Researcher: A tyrosine sits on a loop between a helix and a strand at this site on a bacterial nuclease. The target sequence is: MAMTPEGKVKKKIVEQLKALGCYYFFPATGGYGKSGVPDIVGCYNGKFFGIECKAGKNTPTALQEKNLREISEAYGIACVVNEDNMNDIKQILGG

The starting 65-residue minibinder is: MSRKEREARRKIRRLRRLLRRPSGMSRRTARALRAQLRFAINLYRTYRKKNGNKDEEEEEEEEAA

Co-folded model of the target and the binder:
Amino acid sequence: MAMTPEGKVKKKIVEQLKALGCYYFFPATGGYGKSGVPDIVGCYNGKFFGIECKAGKNTPTALQEKNLREISEAYGIACVVNEDNMNDIKQILGG
Amino acid sequence: MSRKEREARRKIRRLRRLLRRPSGMSRRTARALRAQLRFAINLYRTYRKKNGNKDEEEEEEEEAA
């Protein structure tokens, strides 16, 4: 079955996370957790990160944006990643 | 320029001004503001791409005052 455009972005991100040795996972929200959490969360060099994956001109929902903002306000790394920046994960997480 | 794009641009300008005022700001506070600035720039670029508004956006030009 063909991978969606967003799935291709996610695959590129995961390849880089593995290469960097990040701790990461894909949150599941089975009705008990926060809504709109990032597609990928983890930790690198002691900093929490959250990455929202998008394809094309798609943008975060209001809940997704709120969660990302809360991460950045807590000194974490929050980022929307699409085809334009999907190869820049080291820079995003290291910078 | 869309509403979300304008909001992100205003946030960027505000955060840059705050970071240029070094009086009294702790390292922890400055770090938090820089994280917020990086995210605001990322959002601006995301919404800019959605709207295709590069040709409609004019770079803010500094006027001598």

Modeller: The binder meets that tyrosine, target Y75, and most of the site through its second helix. All structures and binding outcomes here are computed, not measured.

Researcher: Binder Y47 rests on target T59 and hydrogen-bonds to E65. Would Y47Q bind better or worse?

Modeller: Far worse, by prediction, with no reliable pose. Glutamine probably cannot supply both the ring's packing and its reach.

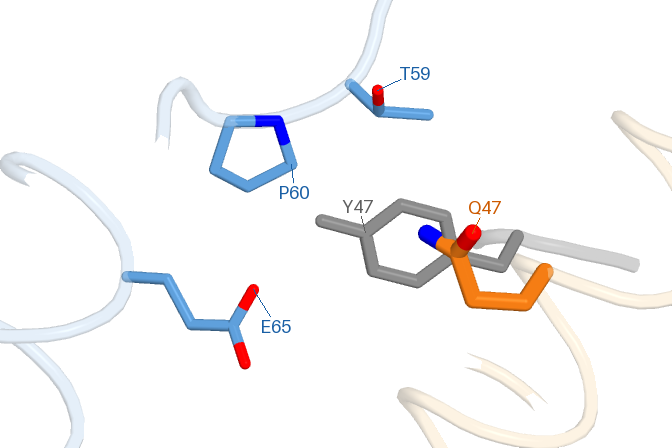
Y47Q is overlaid on the earlier pose near target T59, P60 and E65, with the old side chain gray, the new one orange and target residues blue. Only one of the repeated predictions is pictured each time, with dashes for its possible hydrogen bonds; the text counts only contacts that most of the models share.

Researcher: Binder K4 forms a salt bridge with target E65, while F39 nestles among target L68, R69, S72 and A78. Is K4Y+F39H better, worse or tied?

Modeller: Much worse in the model, which finds no settled placement. Either the lost charge pair or the more polar ring could be responsible.

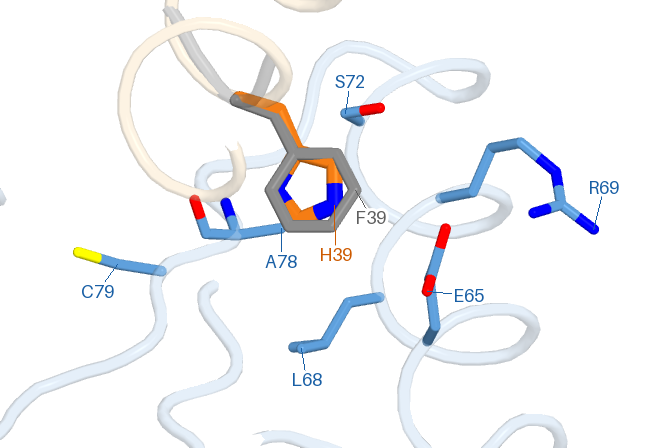
F39H is overlaid on the earlier pose near target L68, R69, S72 and A78.

Researcher: Does F39Y alone, in that same pocket, bring stronger binding?

Modeller: No, predicted binding weakens sharply and the pose becomes uncertain. The pocket may have no room or partner for the added hydroxyl.

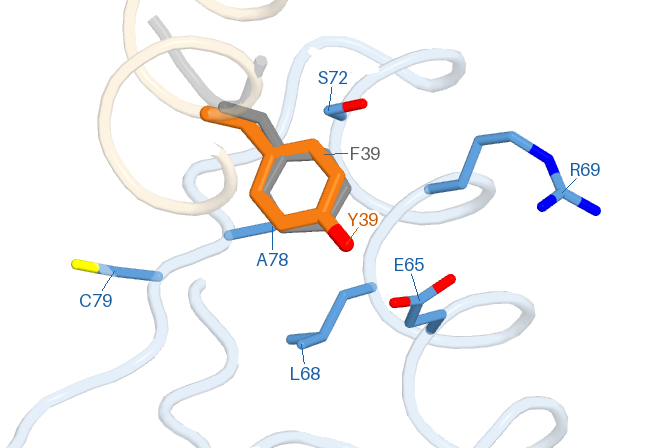
F39Y is shown with target L68, R69, S72 and A78.

Researcher: Does Y47T, replacing the ring beside target T59 and E65, weaken or strengthen the grip?

Modeller: It greatly weakens the predicted grip, leaving no dependable pose. As with glutamine, a smaller polar side chain seems unable to stand in for tyrosine.

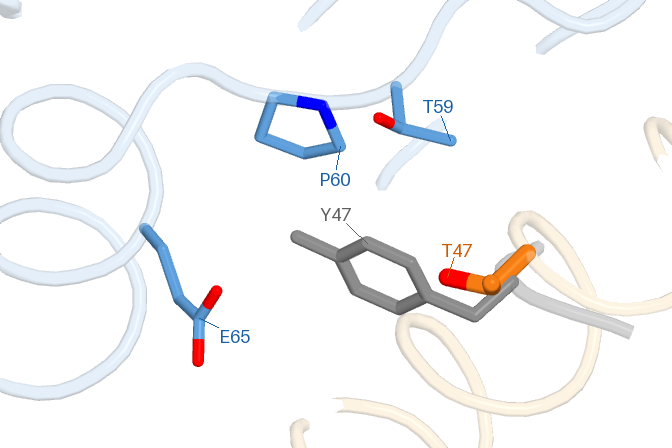
Y47T is overlaid on the earlier pose near target T59, P60 and E65.

Researcher: Binder L43 lies against target E65, and binder K50 against target T59. Does L43I+K50H make a better or worse binder?

Modeller: A far worse one is predicted, with no clear placement. Isoleucine's branching or histidine's shorter reach might spoil the fit.

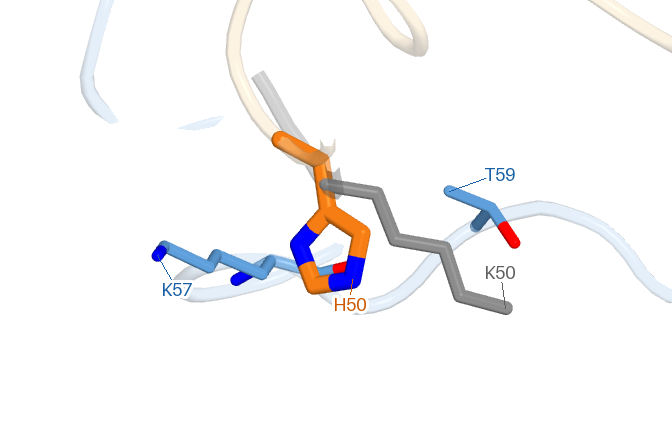
K50H is overlaid on the earlier pose near target K57 and T59.

Researcher: R31L+L43I changes that leucine along with binder R31, which has no steady contact. True or false: it binds less tightly.

Modeller: True, far less tightly in the prediction, and without a trustworthy pose. Suspicion falls on the shared L43I, though neither variant isolates it.

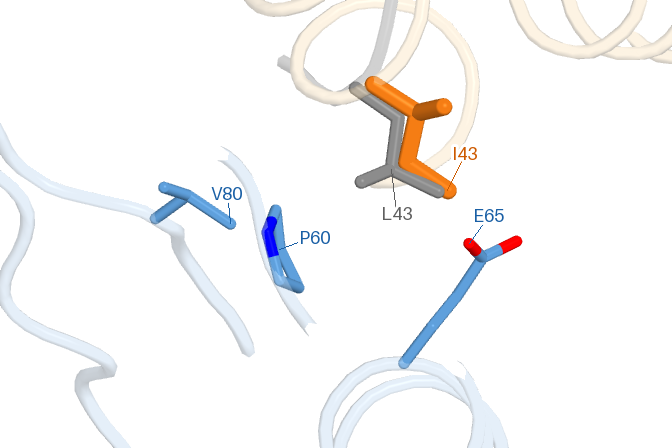
L43I is overlaid on the earlier pose near target P60, E65 and V80.

Researcher: R38P+F39Q+L43F+Y47N replaces a noncontacting arginine, the pocket ring and the second helix's partners for target E65. Better or worse?

Modeller: Predicted worse, in a different pose. Binder Q39 meets target S72, Y75 and the G76 backbone, F43 leans on target Y75, and P38 and N47 lack steady contacts. Proline may distort the helix, but the effects cannot be separated.

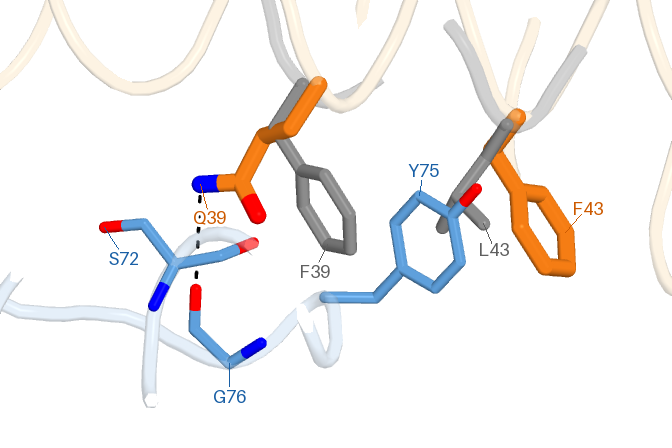
F39Q and L43F appear near target S72, Y75 and G76, with the old binder overlaid on the new pose.

Researcher: How would you tag F39L, in the pocket by target L68 and A78: better, worse or tie?

Modeller: Better, as modelled, so it becomes the current lead. Leucine retains the contacts with target L68, R69, S72 and A78, suggesting that nonpolar bulk suffices without a ring. Those unchanged contacts do not explain the gain.

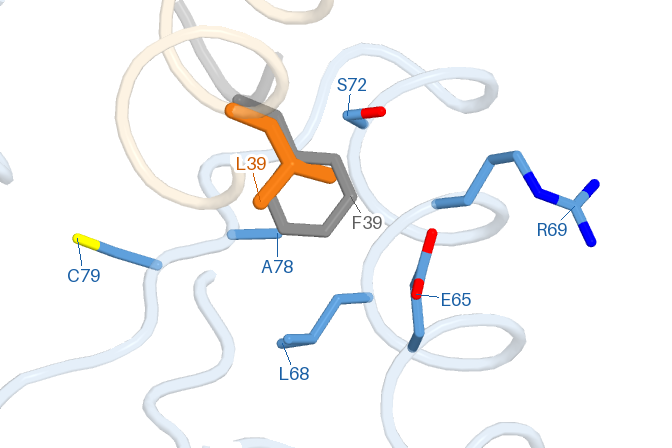
F39L is shown with target L68, R69, S72 and A78.

Researcher: Binder N42 touches target C79 and V80 and hydrogen-bonds to the V80 backbone. Does N42D+K50R, also changing the lysine on target T59, bring stronger binding than the current lead?

Modeller: No, predicted binding weakens. Binder D42 keeps the backbone bond but loses target C79, and K49 stops packing against target D84. Binder R50 gains a hydrogen bond to target T59, and L43 reaches target P60. Placing a charge against the strand may outweigh those gains.

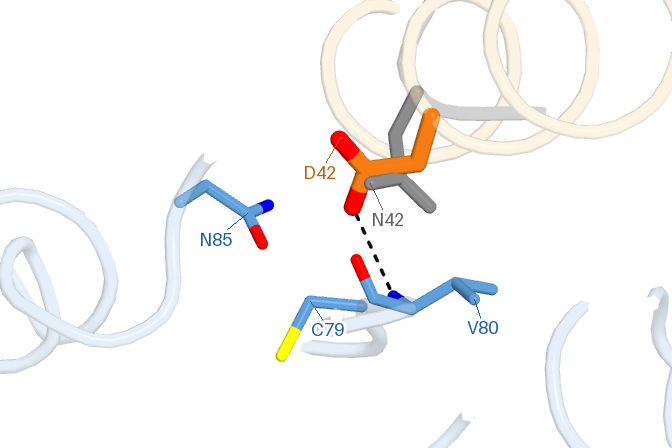
N42D is shown with target C79, V80 and N85.

Researcher: Binder A32 touches target Y75, and Q36 lies along target S72 and E73. What does A32S+Q36D do to the grip?

Modeller: It weakens the modelled grip. Serine still meets Y75, while aspartate trades the packing for a hydrogen bond to S72. Its charge may be unwelcome near E73, though serine could contribute too.

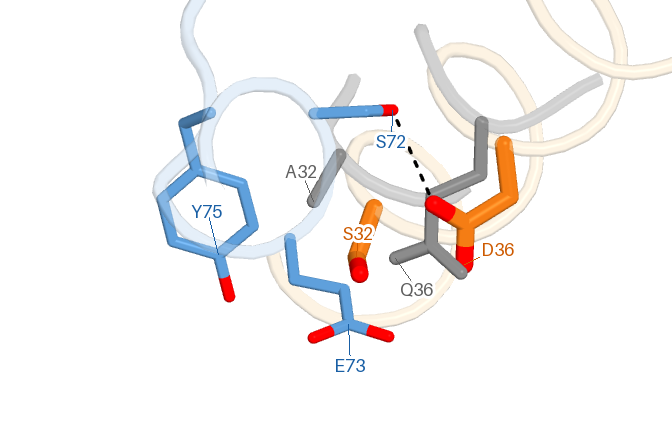
Q36D and A32S are shown with target S72, E73 and Y75.

Researcher: Binder A35 grazes target S72 and G76. Does A35L+L43S, also replacing the leucine on target E65, make a better or worse binder?

Modeller: A much worse one, computationally, with no convincing pose. Serine probably gives up useful packing, or the new leucine may crowd the interface.

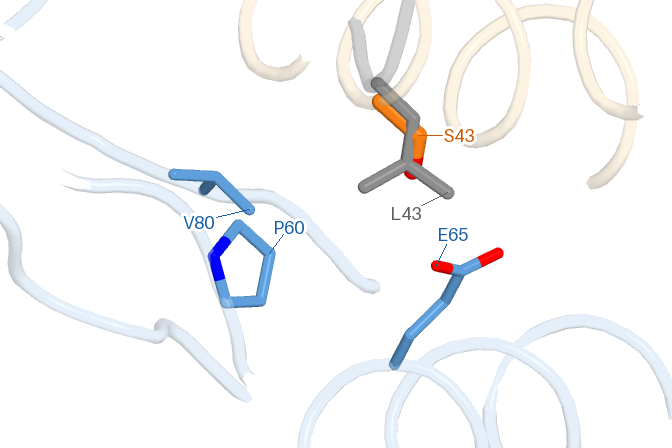
L43S is overlaid on the earlier pose near target P60, E65 and V80.

Researcher: Binder R31 has no steady partner, and T46 touches target T59. True or false: R31A+T46I binds less tightly.

Modeller: False. It is predicted to bind more tightly and becomes the current lead. Binder I46 spans target T59 and V80, and A31 meets target Y75, although K49 loses its salt bridge to target E83. Added nonpolar packing from either substitution plausibly helps.

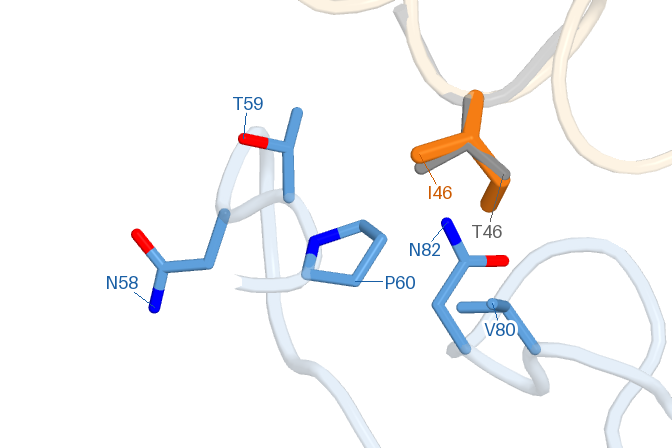
T46I is shown with target T59, P60 and V80.

Researcher: Would L43I+K50R, at the contacts with target E65 and T59, bind better or worse than this lead?

Modeller: Worse, by prediction. Binder I43 only brushes target P60, E65 and V80, and L39 loses target S72. Binder R50 lies against target K57 and hydrogen-bonds to T59, while Y47 gains contacts with target P60 and E65. These additions apparently cannot offset the looser packing.

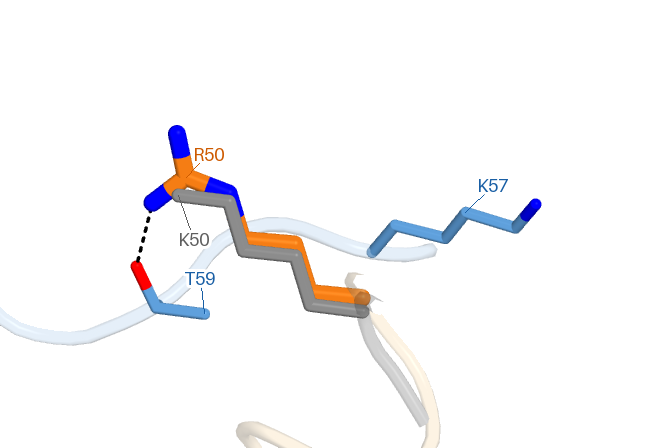
K50R is shown with target K57 and T59.

Researcher: Binder K49 bonds to the target's G56 backbone and pairs with D84. K4Y+I46Q+K49T+K50Y replaces it along with partners of target E65, T59 and V80. Better, worse or tie?

Modeller: Far worse in the model, with the placement unresolved. Losing salt bridges and nonpolar packing together is a likely cause.

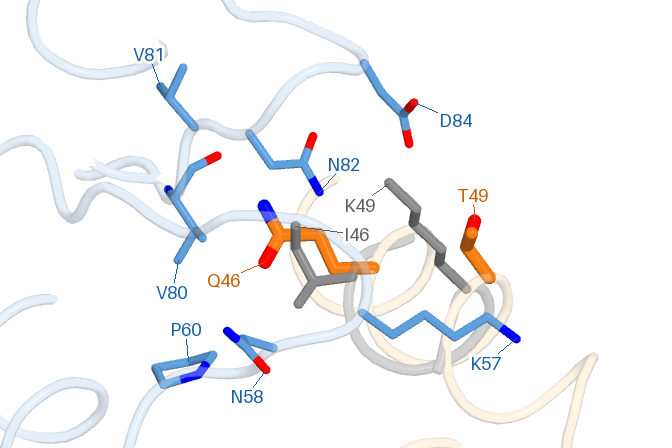
I46Q and K49T are overlaid on the earlier pose near target K57, V80 and D84.

Researcher: K4R+R38P+L43K+K49M alters partners of target E65, G56 and D84, plus the noncontacting binder R38. Does stronger binding result?

Modeller: No, expected binding falls steeply and no firm pose emerges. Proline may disrupt the helix, and methionine cannot form a salt bridge, but no substitution can be singled out.

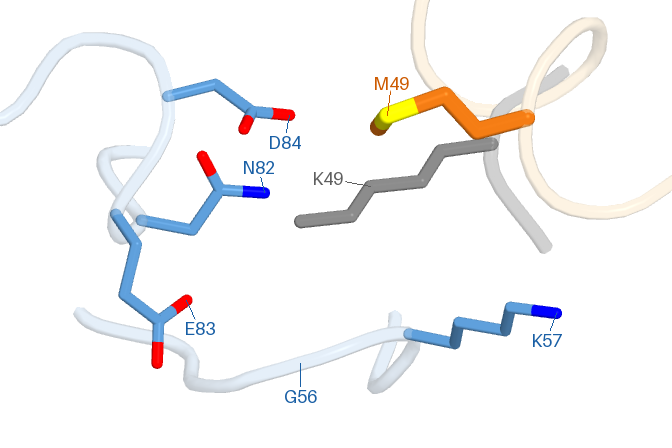
K49M is overlaid on the earlier pose near target G56, E83 and D84.

Researcher: Binder K11 skims target R69, binder R21 has no steady contact, A35 rests on target S72, and L39 fills the pocket. Does K11E+R21H+A35R+L39F weaken or strengthen the grip?

Modeller: It strengthens the predicted grip, giving a new current lead. Binder R35 lies against target K47 and I77 and hydrogen-bonds to the Y75 backbone, despite K47's like charge. Binder F39 adds target C79, and Q36 exchanges target E73 for a bond to the S72 backbone. Binder E11 and H21 lack steady contacts, so positions 35 and 39 seem the likelier contributors.

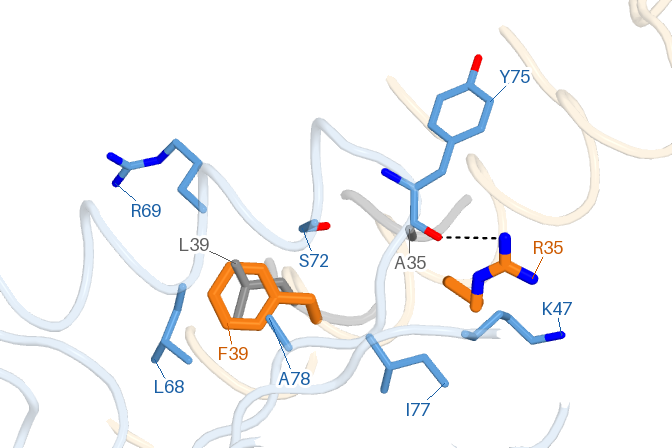
L39F and A35R are shown with target K47, L68, S72, Y75, I77 and A78.

Researcher: R35M+F39L replaces that arginine by target I77 and the pocket ring. True or false: it binds less tightly.

Modeller: True, by a large predicted margin. The pose shifts, with both new residues on target S72 and leucine also on Y75. Binder A32 loses target Y75, and Q36 loses its backbone bond. Since leucine was favored earlier, the trouble may lie with R35M or the combination.

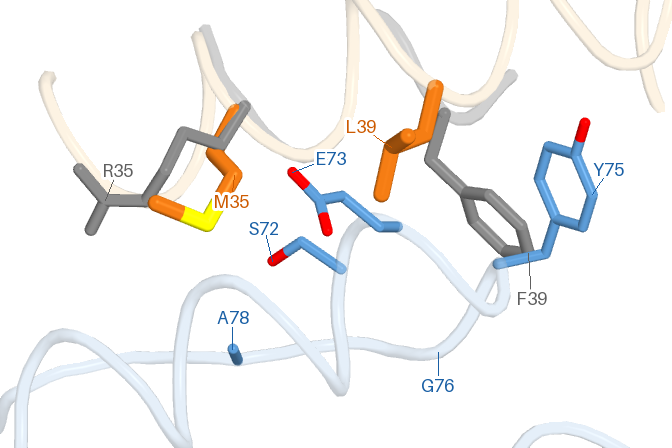
F39L and R35M appear near target S72, Y75 and A78, with the old binder overlaid on the new pose.

Researcher: Which design comes out best overall?

Modeller: The one carrying K11E+R21H+R31A+A35R+T46I, with F39 restored. It has a confidently modelled interface and is predicted to bind far better than the start: MSRKEREARREIRRLRRLLRHPSGMSRRTAAALRRQLRFAINLYRIYRKKNGNKDEEEEEEEEAA

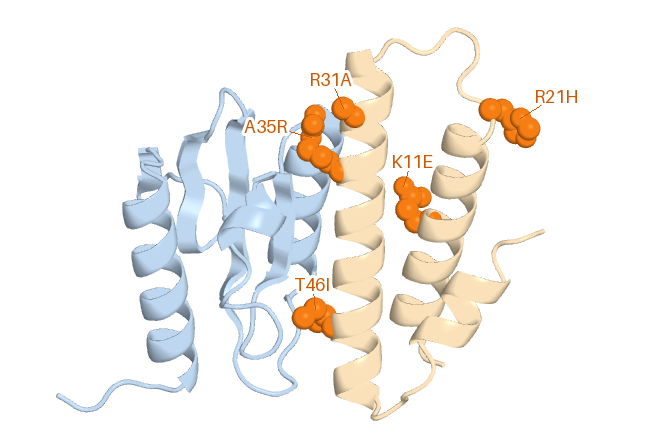
The final complex shows the target in pale blue and the binder in pale orange, with side chains that differ from the start as orange spheres.

Researcher: What does this target want from a binder?

Modeller: The predictions favor a helix with phenylalanine or, depending on its neighbors, leucine at 39 for the pocket by target L68 and A78, and tyrosine at 47 for target T59 and E65.

Evidence from combined substitutions is less direct. It favors leucine at binder position 43, isoleucine at 46, alanine at 32, arginine at 35 to reach the target backbone, and neutral amides at 36 and 42. It also favors lysines at 4 and 49 for target E65 and D84, and at 50 against target T59.

The predictions argue against polar groups at 39 and smaller polar residues at 47 and, more tentatively, against isoleucine at 43, acids at 36 or 42, and proline within the helix. Extra hydrogen bonds do not appear to repay lost packing.